The target is a UPF0033 domain-containing protein from a Thermoproteota archaeon.

Target sequence: MVDKKRKVRKIDLRGKGFPSTIIILAKEAKSLNPKSTLLVLTDDKETVEQAREWGERVAWVTVTSNRKEDHWIIQVMRL

Starting nanobody, numbered sequentially along the chain: QVQLQESGGGLVQPGGSLRLSCAASGSTLSNHYVGWYRQVPGKERELVATITTRGSTYFADSARGRFTISRGNAKNTVYLQMNNLKPEDTAVYYCWSFDIITASDGTWGQGTQVTVSS

Predicted structure:
């Protein structure tokens, strides 16, 4: 039996702000294989909003986010 | 491929103003984040201002309240209006753009010199 896992890559961008956060996030997502997921930690509310808007305009990802106690997690799935 | 050409640099006295222009060719900037960076010899380029595709603007602390960034309507041009200039603003100013659709490496202009001196 071949045990294959979908690749999940995590990057921590807390302490960084827009626009560098979105540039990093987008380049990381571009480097993923289809069906892989990028998880991004951020403490910048603008990064969350801009990631959502980016995901609405880009056909090769889906973007969701969840708020935690002191940060956000952005999930970017490469389609 | 987009190509960027800066203009509007020059010599100005402290307290003066300059307006930099970044004209794009080869492609539209409508799907690009566009920013201005500056560089003093021996140091890395530092962000000055960014404008998003929807027109939201962001500024480094050193620029907040003194600089504005805008897109030209019907023109493929982005402007940086610099007011109340200080000697510390002396640098080469570079226009930079990032195509959010392709997420490829960003594109830099060749730079324009701004010198603030008595």
């Amino acid at each position: 039996m071949v045990d294959k896992k979908r690749k999940v890559r995590k990057i921590d961008l807390r302490g960084k702000g827009f626009p560098s956060t979105i540039i990093i996030l987008a380049k990381e997502a571009k480097s993923l294989n289809p069906k892989s997921t990028l998880l991004v930690l951020t403490d910048d509310k603008e990064t969350v909003e801009q990631a959502r808007e980016w995901g609405e305009r880009v056909a090769w990802v889906t973007v969701t986010s969840n708020r935690k106690e002191d940060h956000w997690i952005i999930q970017v799935m490469r389609l | 491929q987009v190509q960027l050409q800066e203009s509007g640099g020059g010599l100005v006295q402290p307290g003066g103003s300059l307006r930099l222009s970044c004209a794009a060719s080869g492609s539209t900037l409508s799907n690009h984040y566009v920013g201005w960076y500056r560089q003093v010899p021996g140091k890395e380029r530092e962000l000055v201002a960014t404008i998003t595709t929807r027109g939201s603007t962001y500024f480094a602390d050193s620029a907040r309240g003194r600089f504005t960034i805008s897109r030209g309507n019907a023109k493929n041009t982005v402007y940086l209006q610099m007011n109340n200039l200080k000697p510390e603003d002396t640098a080469v100013y570079y226009c930079w753009s990032f195509d959010i659709i392709t997420a490829s490496d960003g594109t830099w202009g060749q730079g324009t010199q701004v010198t603030v001196s008595s």

All structures and changes in binding here come from prediction rather than measurement.

## Candidate 1: T50L/I100W

The T50L/I100W variant is set against the reference, at this point the starting nanobody, and its predicted binding is inferior. In the binder's CDR2, Thr50 rests on target Pro19, and leucine reaches Phe18 as well. In CDR3, tryptophan keeps Ile100's packing and backbone hydrogen bond with target Trp54 and adds contact with Glu53.

Elsewhere, binder Tyr33 gains a hydrogen bond to target Gln50, but binder Asn31 and Thr53 lose theirs to target Arg57, and binder Tyr58 leaves target Phe18. The larger side chains may unsettle their neighbours, though neither edit can be blamed alone.

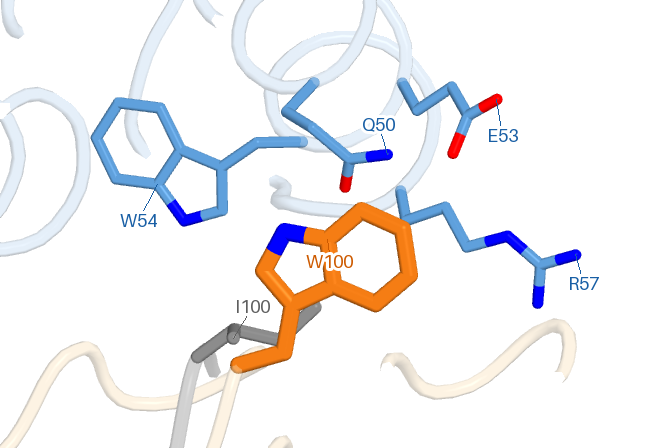
I100W with target Gln50, Glu53, Trp54 and Arg57, showing the old side chain in gray, the new one in orange and target residues in blue. Only one of the repeated predictions is pictured each time, with dashes for its possible hydrogen bonds; the text follows the consensus of the predictions, so the two can differ.

## Candidate 2: S104A

The S104A variant brings no gain and no loss in predicted binding, so the reference stays. Serine at this CDR3 position only grazes target Lys27 and Lys30, and alanine does the same. The hydroxyl appears to contribute little.

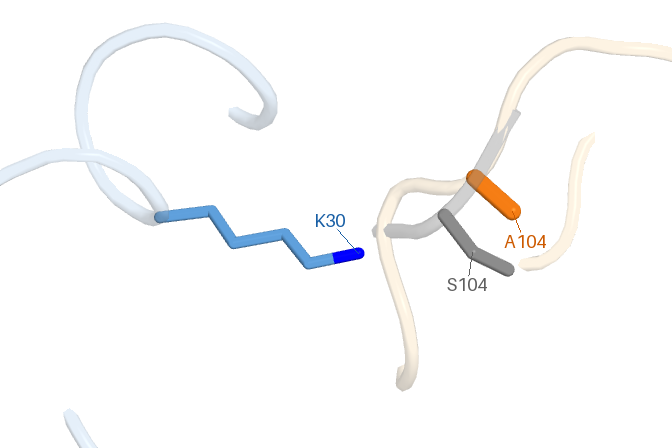
S104A beside target Lys30.

## Candidate 3: F98L

For F98L, predicted affinity declines steeply from the reference. Phe98 in CDR3 lies against target Ile23, Ala26 and Lys27, and with leucine the binder cannot be placed reliably. Leucine is also hydrophobic, but smaller and not flat, which suggests that this patch needs the broad face of an aromatic ring.

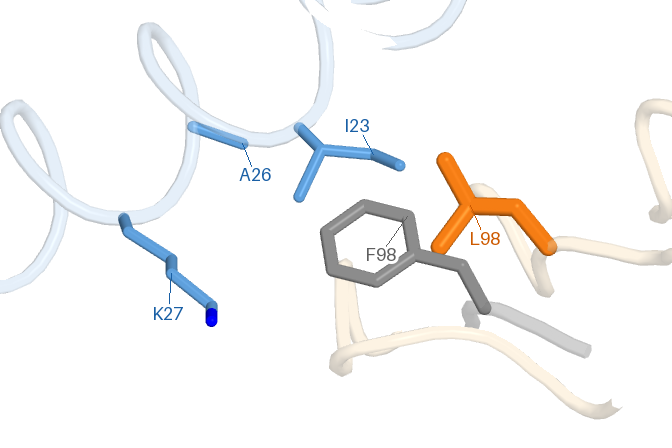
F98L with target Ile23, Ala26 and Lys27.

## Candidate 4: S30Y/I100P

Set against the reference, S30Y/I100P is predicted to bind less well. Ser30 in CDR1 only brushes target Arg57, while binder Ile100 makes a backbone hydrogen bond with target Trp54. The variant has no dependable pose, so its contacts are unknown. Proline restricts the backbone and could distort CDR3, but the bulky tyrosine may also contribute.

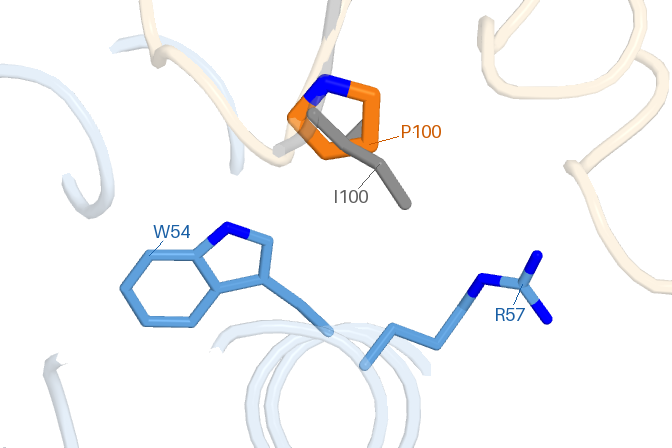
I100P with target Trp54 and Arg57.

## Candidate 5: W96E/I100W

The W96E/I100W variant is one to drop, with weaker predicted binding. Trp96 in CDR3 covers target Ile23, whereas glutamate finds no lasting contact. Binder Trp100 keeps the backbone bond to target Trp54 and lies against Glu53, Trp54 and Arg57.

As in candidate 1, binder Tyr33 gains a hydrogen bond to target Gln50 and binder Thr53 loses its bond to target Arg57, hinting that I100W causes both shifts. Binder Arg54 also loses its salt bridge to target Glu56. Uncovering the hydrophobic target Ile23 is a plausible further cost.

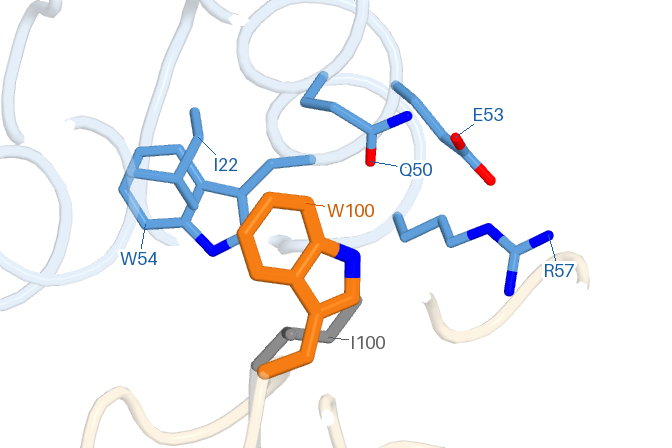
I100W with target Ile22, Gln50, Glu53, Trp54 and Arg57.

## Candidate 6: F98W/S104A

With F98W/S104A, predicted affinity improves on the reference. Binder Trp98 keeps phenylalanine's contacts with target Ile23 and Ala26 and trades Lys27 for Ile22, while binder Ala104 only skims target Lys30. Binder Thr50 now also packs against target Phe18, and binder Tyr58 gains a hydrogen bond to target Gln50.

Because S104A made no difference alone, F98W is the likely source of the gain. Its larger ring system probably covers the hydrophobic helix face more fully, which fits the loss seen with leucine. Both edits are carried forward as the new reference.

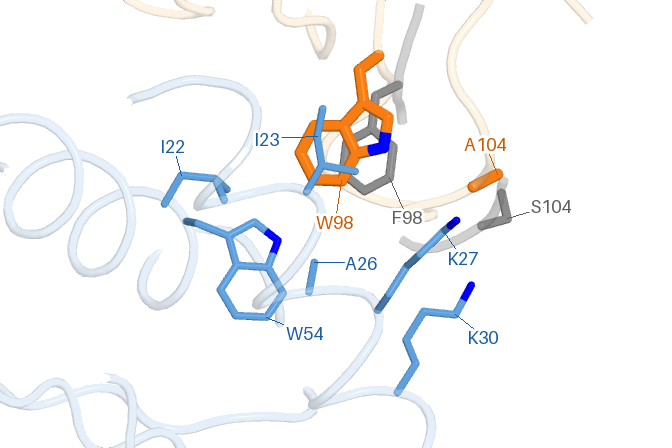
F98W/S104A with target Ile22, Ile23, Ala26, Lys27, Lys30 and Trp54.

## Candidate 7: R54Q/Y58D

Compared with the new reference, R54Q/Y58D has far inferior predicted binding. Both positions lie in CDR2. Binder Arg54 forms salt bridges with target Glu53 and Glu56, despite the like charge of target Arg57 nearby. Binder Tyr58 packs against target Phe18 and Glu46 and hydrogen-bonds to Gln50.

No reliable pose emerges for the variant. Glutamine cannot form salt bridges, and aspartate could be repelled by target Glu46, so either edit or both may be responsible.

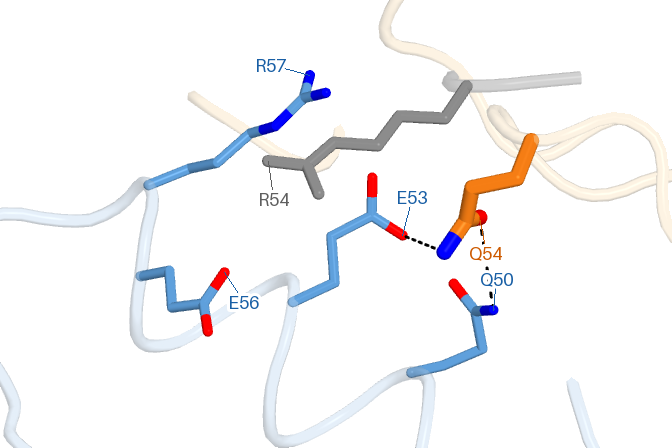
R54Q with target Gln50, Glu53, Glu56 and Arg57.

## Candidate 8: R54L/A104I

The R54L/A104I variant is set aside, as it is expected to bind more weakly. Binder Leu54 still lies against target Glu53, but both salt bridges are gone. Binder Ile104 makes only glancing contact with target Lys27 and Lys30. The lost charge pairing is the more visible explanation, although the edits are not tested separately.

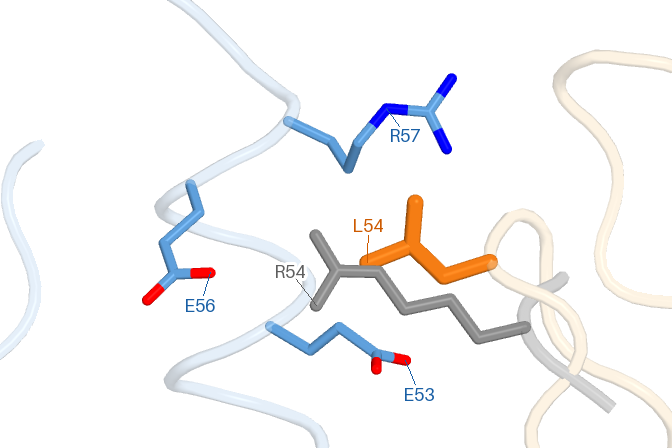
R54L with target Glu53, Glu56 and Arg57.

## Candidate 9: T53A/T102E

For T53A/T102E, computed affinity falls below the reference. Thr53 in CDR2 hydrogen-bonds to target Arg57, which alanine, lacking a hydroxyl, hardly reaches. In CDR3, Glu102 keeps threonine's backbone bond to target Lys30 but forms no salt bridge. The pair thus gives up a polar contact for nothing new, which may explain the decline.

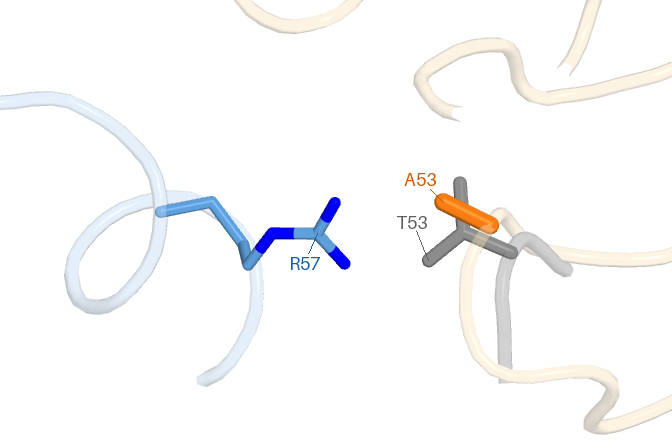
T53A beside target Arg57.

## Candidate 10: Y58M/I100K

Set against the reference, Y58M/I100K is predicted to bind far worse. Methionine removes the ring and hydroxyl that binder Tyr58 presents to target Phe18, Glu46 and Gln50. Lysine puts a positive charge where binder Ile100, in this reference, rests against target Arg57. Repulsion is a reasonable suspect, but the pose is too uncertain to confirm it or to apportion the loss.

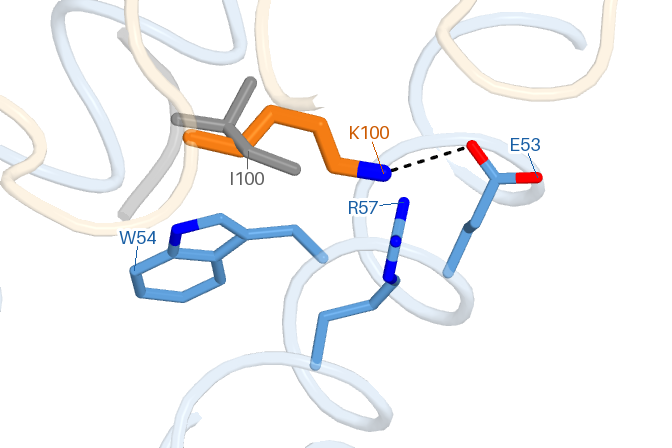
I100K with target Glu53, Trp54 and Arg57.

## Candidate 11: G106E

The G106E variant is a keeper, with stronger predicted binding. Gly106 in CDR3 has no lasting contact with the target, whereas glutamate packs against target Ile23. Binder Ala103 also gains a backbone hydrogen bond to target Lys30.

The gain belongs to this single edit, yet no new salt bridge appears. Glutamate's methylene groups may help cover the target isoleucine, and replacing a flexible glycine may steady the loop. The reference now carries F98W/S104A/G106E.

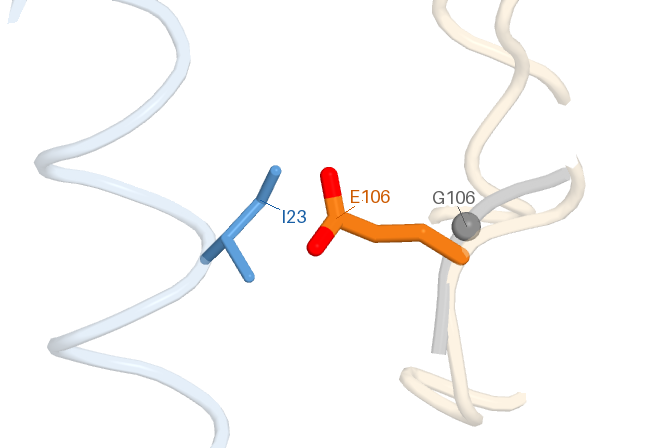
G106E beside target Ile23.

## Candidate 12: N31D/Y58N

With N31D/Y58N, predicted affinity shows no real departure from the reference, which is retained. In CDR1, aspartate turns Asn31's hydrogen bond with target Arg57 into a salt bridge. Binder Tyr58, which in this reference packs against target Phe18 and Glu46 and hydrogen-bonds to the latter, becomes an asparagine that scarcely reaches either. A gain may be cancelling a loss, or both effects may be small.

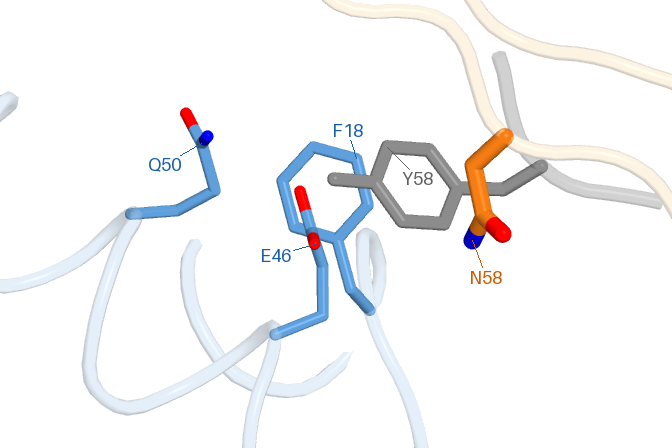
Y58N with target Phe18, Glu46 and Gln50.

## Candidate 13: N31Y/A104W

Compared with the reference, N31Y/A104W has inferior predicted binding. Binder Tyr31 gives up the hydrogen bond to target Arg57, and binder Trp104, for all its size, only grazes target Lys27 and Lys30. Binder Thr50 loses its packing on target Pro19, binder Ala103 loses its bond to target Lys30, and binder Arg54 comes close to the like-charged target Arg57. The two rings seem to disturb existing contacts without finding a surface of their own.

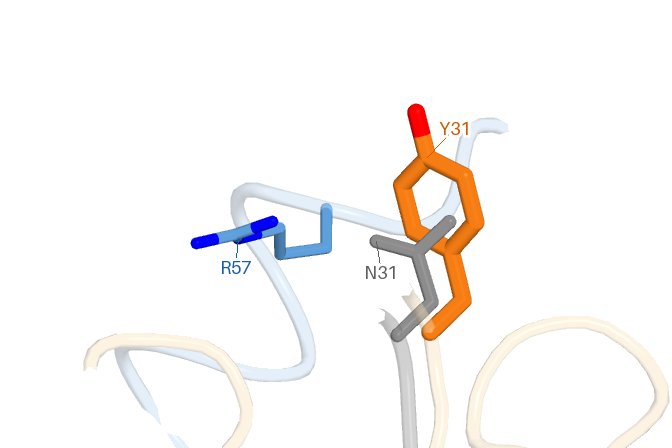
N31Y beside target Arg57.

## Candidate 14: Y33F/E106Y

The Y33F/E106Y variant is dropped, being predicted to bind less well. In CDR1, Phe33 keeps tyrosine's packing on target Phe18 and Ile22, and binder Tyr106 meets target Ile23 as glutamate does. The differences lie nearby: binder Asp105 gains a salt bridge to target Lys27, but binder Trp96 leaves target Ile23 and binder Ala103 loses its bond to target Lys30. The new tyrosine may crowd the binder's Trp96 aside, though a cost from Y33F cannot be excluded.

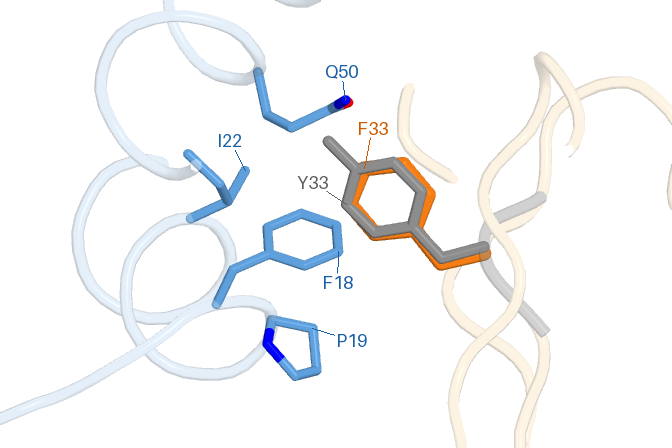
Y33F with target Phe18, Pro19, Ile22 and Gln50.

## Candidate 15: Y58F/I100V

For Y58F/I100V, computed affinity stays level with the reference, and neither edit is adopted. Binder Phe58 holds on to target Phe18 but loses the contacts with Glu46. Binder Val100 keeps the backbone bond to target Trp54 but no longer packs against Arg57, and binder Ala103's bond to target Lys30 disappears. These contacts appear to be dispensable, at least with such conservative replacements.

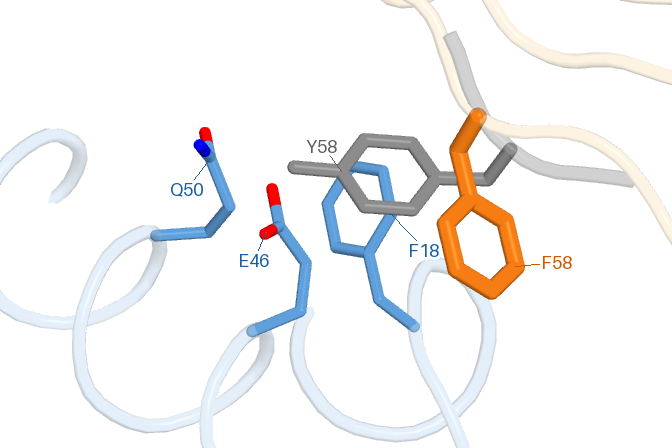
Y58F with target Phe18, Glu46 and Gln50.

## Candidate 16: Y33H

Set against the reference, Y33H is essentially indistinguishable in predicted binding and is not carried forward. Binder His33 keeps contact with target Phe18 but loses Ile22, and binder Thr50 slips off target Pro19. A smaller, more polar ring seems sufficient, perhaps because binder Trp98 also covers target Ile22.

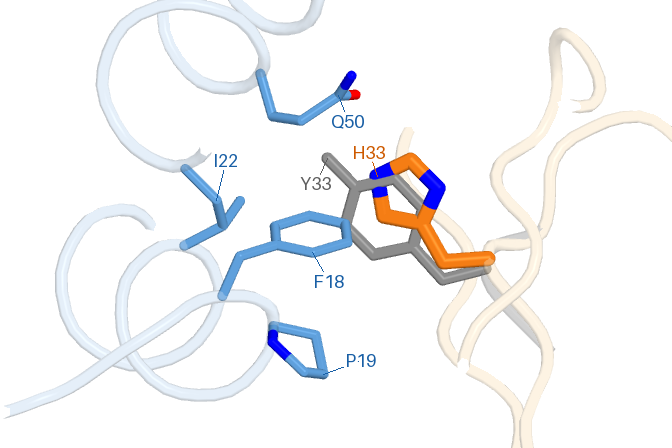
Y33H with target Phe18, Pro19, Ile22 and Gln50.

## Candidate 17: T50E/I101K

The T50E/I101K variant is discarded, with far weaker predicted binding. Binder Glu50 touches target Phe18 and Pro19 as threonine does, but brings a charge to that nonpolar surface. In CDR3, Ile101 packs against target Arg57, and lysine loses this contact while making a backbone hydrogen bond to target Trp60. Binder Ala103 loses its bond to target Lys30, and binder Arg54 nears target Arg57. Burial of the acid and repulsion of the lysine by target Arg57 are both plausible costs.

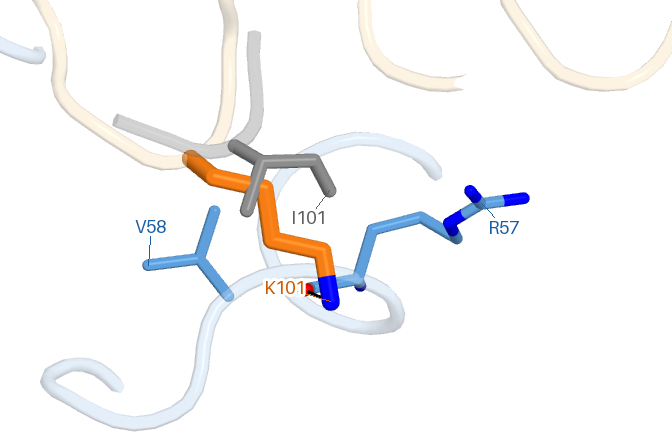
I101K with target Arg57 and Val58.

## The resulting design

The best design overall is candidate 11, carrying F98W/S104A/G106E. It is predicted to bind far better than the starting nanobody, and its modelled interface is moderately confident.

Final sequence: QVQLQESGGGLVQPGGSLRLSCAASGSTLSNHYVGWYRQVPGKERELVATITTRGSTYFADSARGRFTISRGNAKNTVYLQMNNLKPEDTAVYYCWSWDIITAADETWGQGTQVTVSS

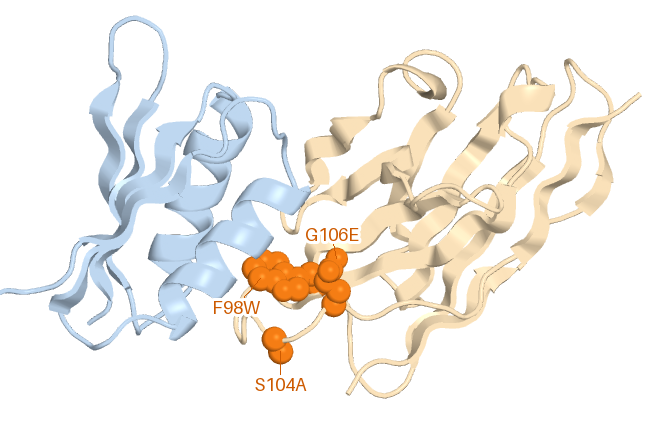
The whole final complex, with the target in pale blue, the binder in pale orange and the side chains that differ from the start as orange spheres.

## What this target wants

The predictions favor broad hydrophobic cover of the target helix bearing Pro19, Ile22, Ile23 and Ala26. The clearest evidence is at binder position 98, where tryptophan appears best and leucine fares far worse than phenylalanine. Binder Glu106 helps beside target Ile23, and Trp96 is probably worth keeping there too. Around target Phe18 there is more latitude: binder position 33 accepts tyrosine or histidine, and position 58 accepts phenylalanine or asparagine in the pairs tried.

On the polar side, the predictions favor binder Arg54 facing target Glu53. Near target Arg57, they favor asparagine or aspartate at binder position 31, threonine at 53, and branched nonpolar side chains at 100 and 101, with position 100 keeping its backbone bond to target Trp54. Binder position 104 can stay small.

Besides leucine at 98, the binder edits to avoid are lysine near target Arg57, glutamate at 50 or 96, tryptophan or proline at 100, aspartate or methionine at 58, and added bulk at 31 or 104. These warnings are less certain, because each comes from paired edits.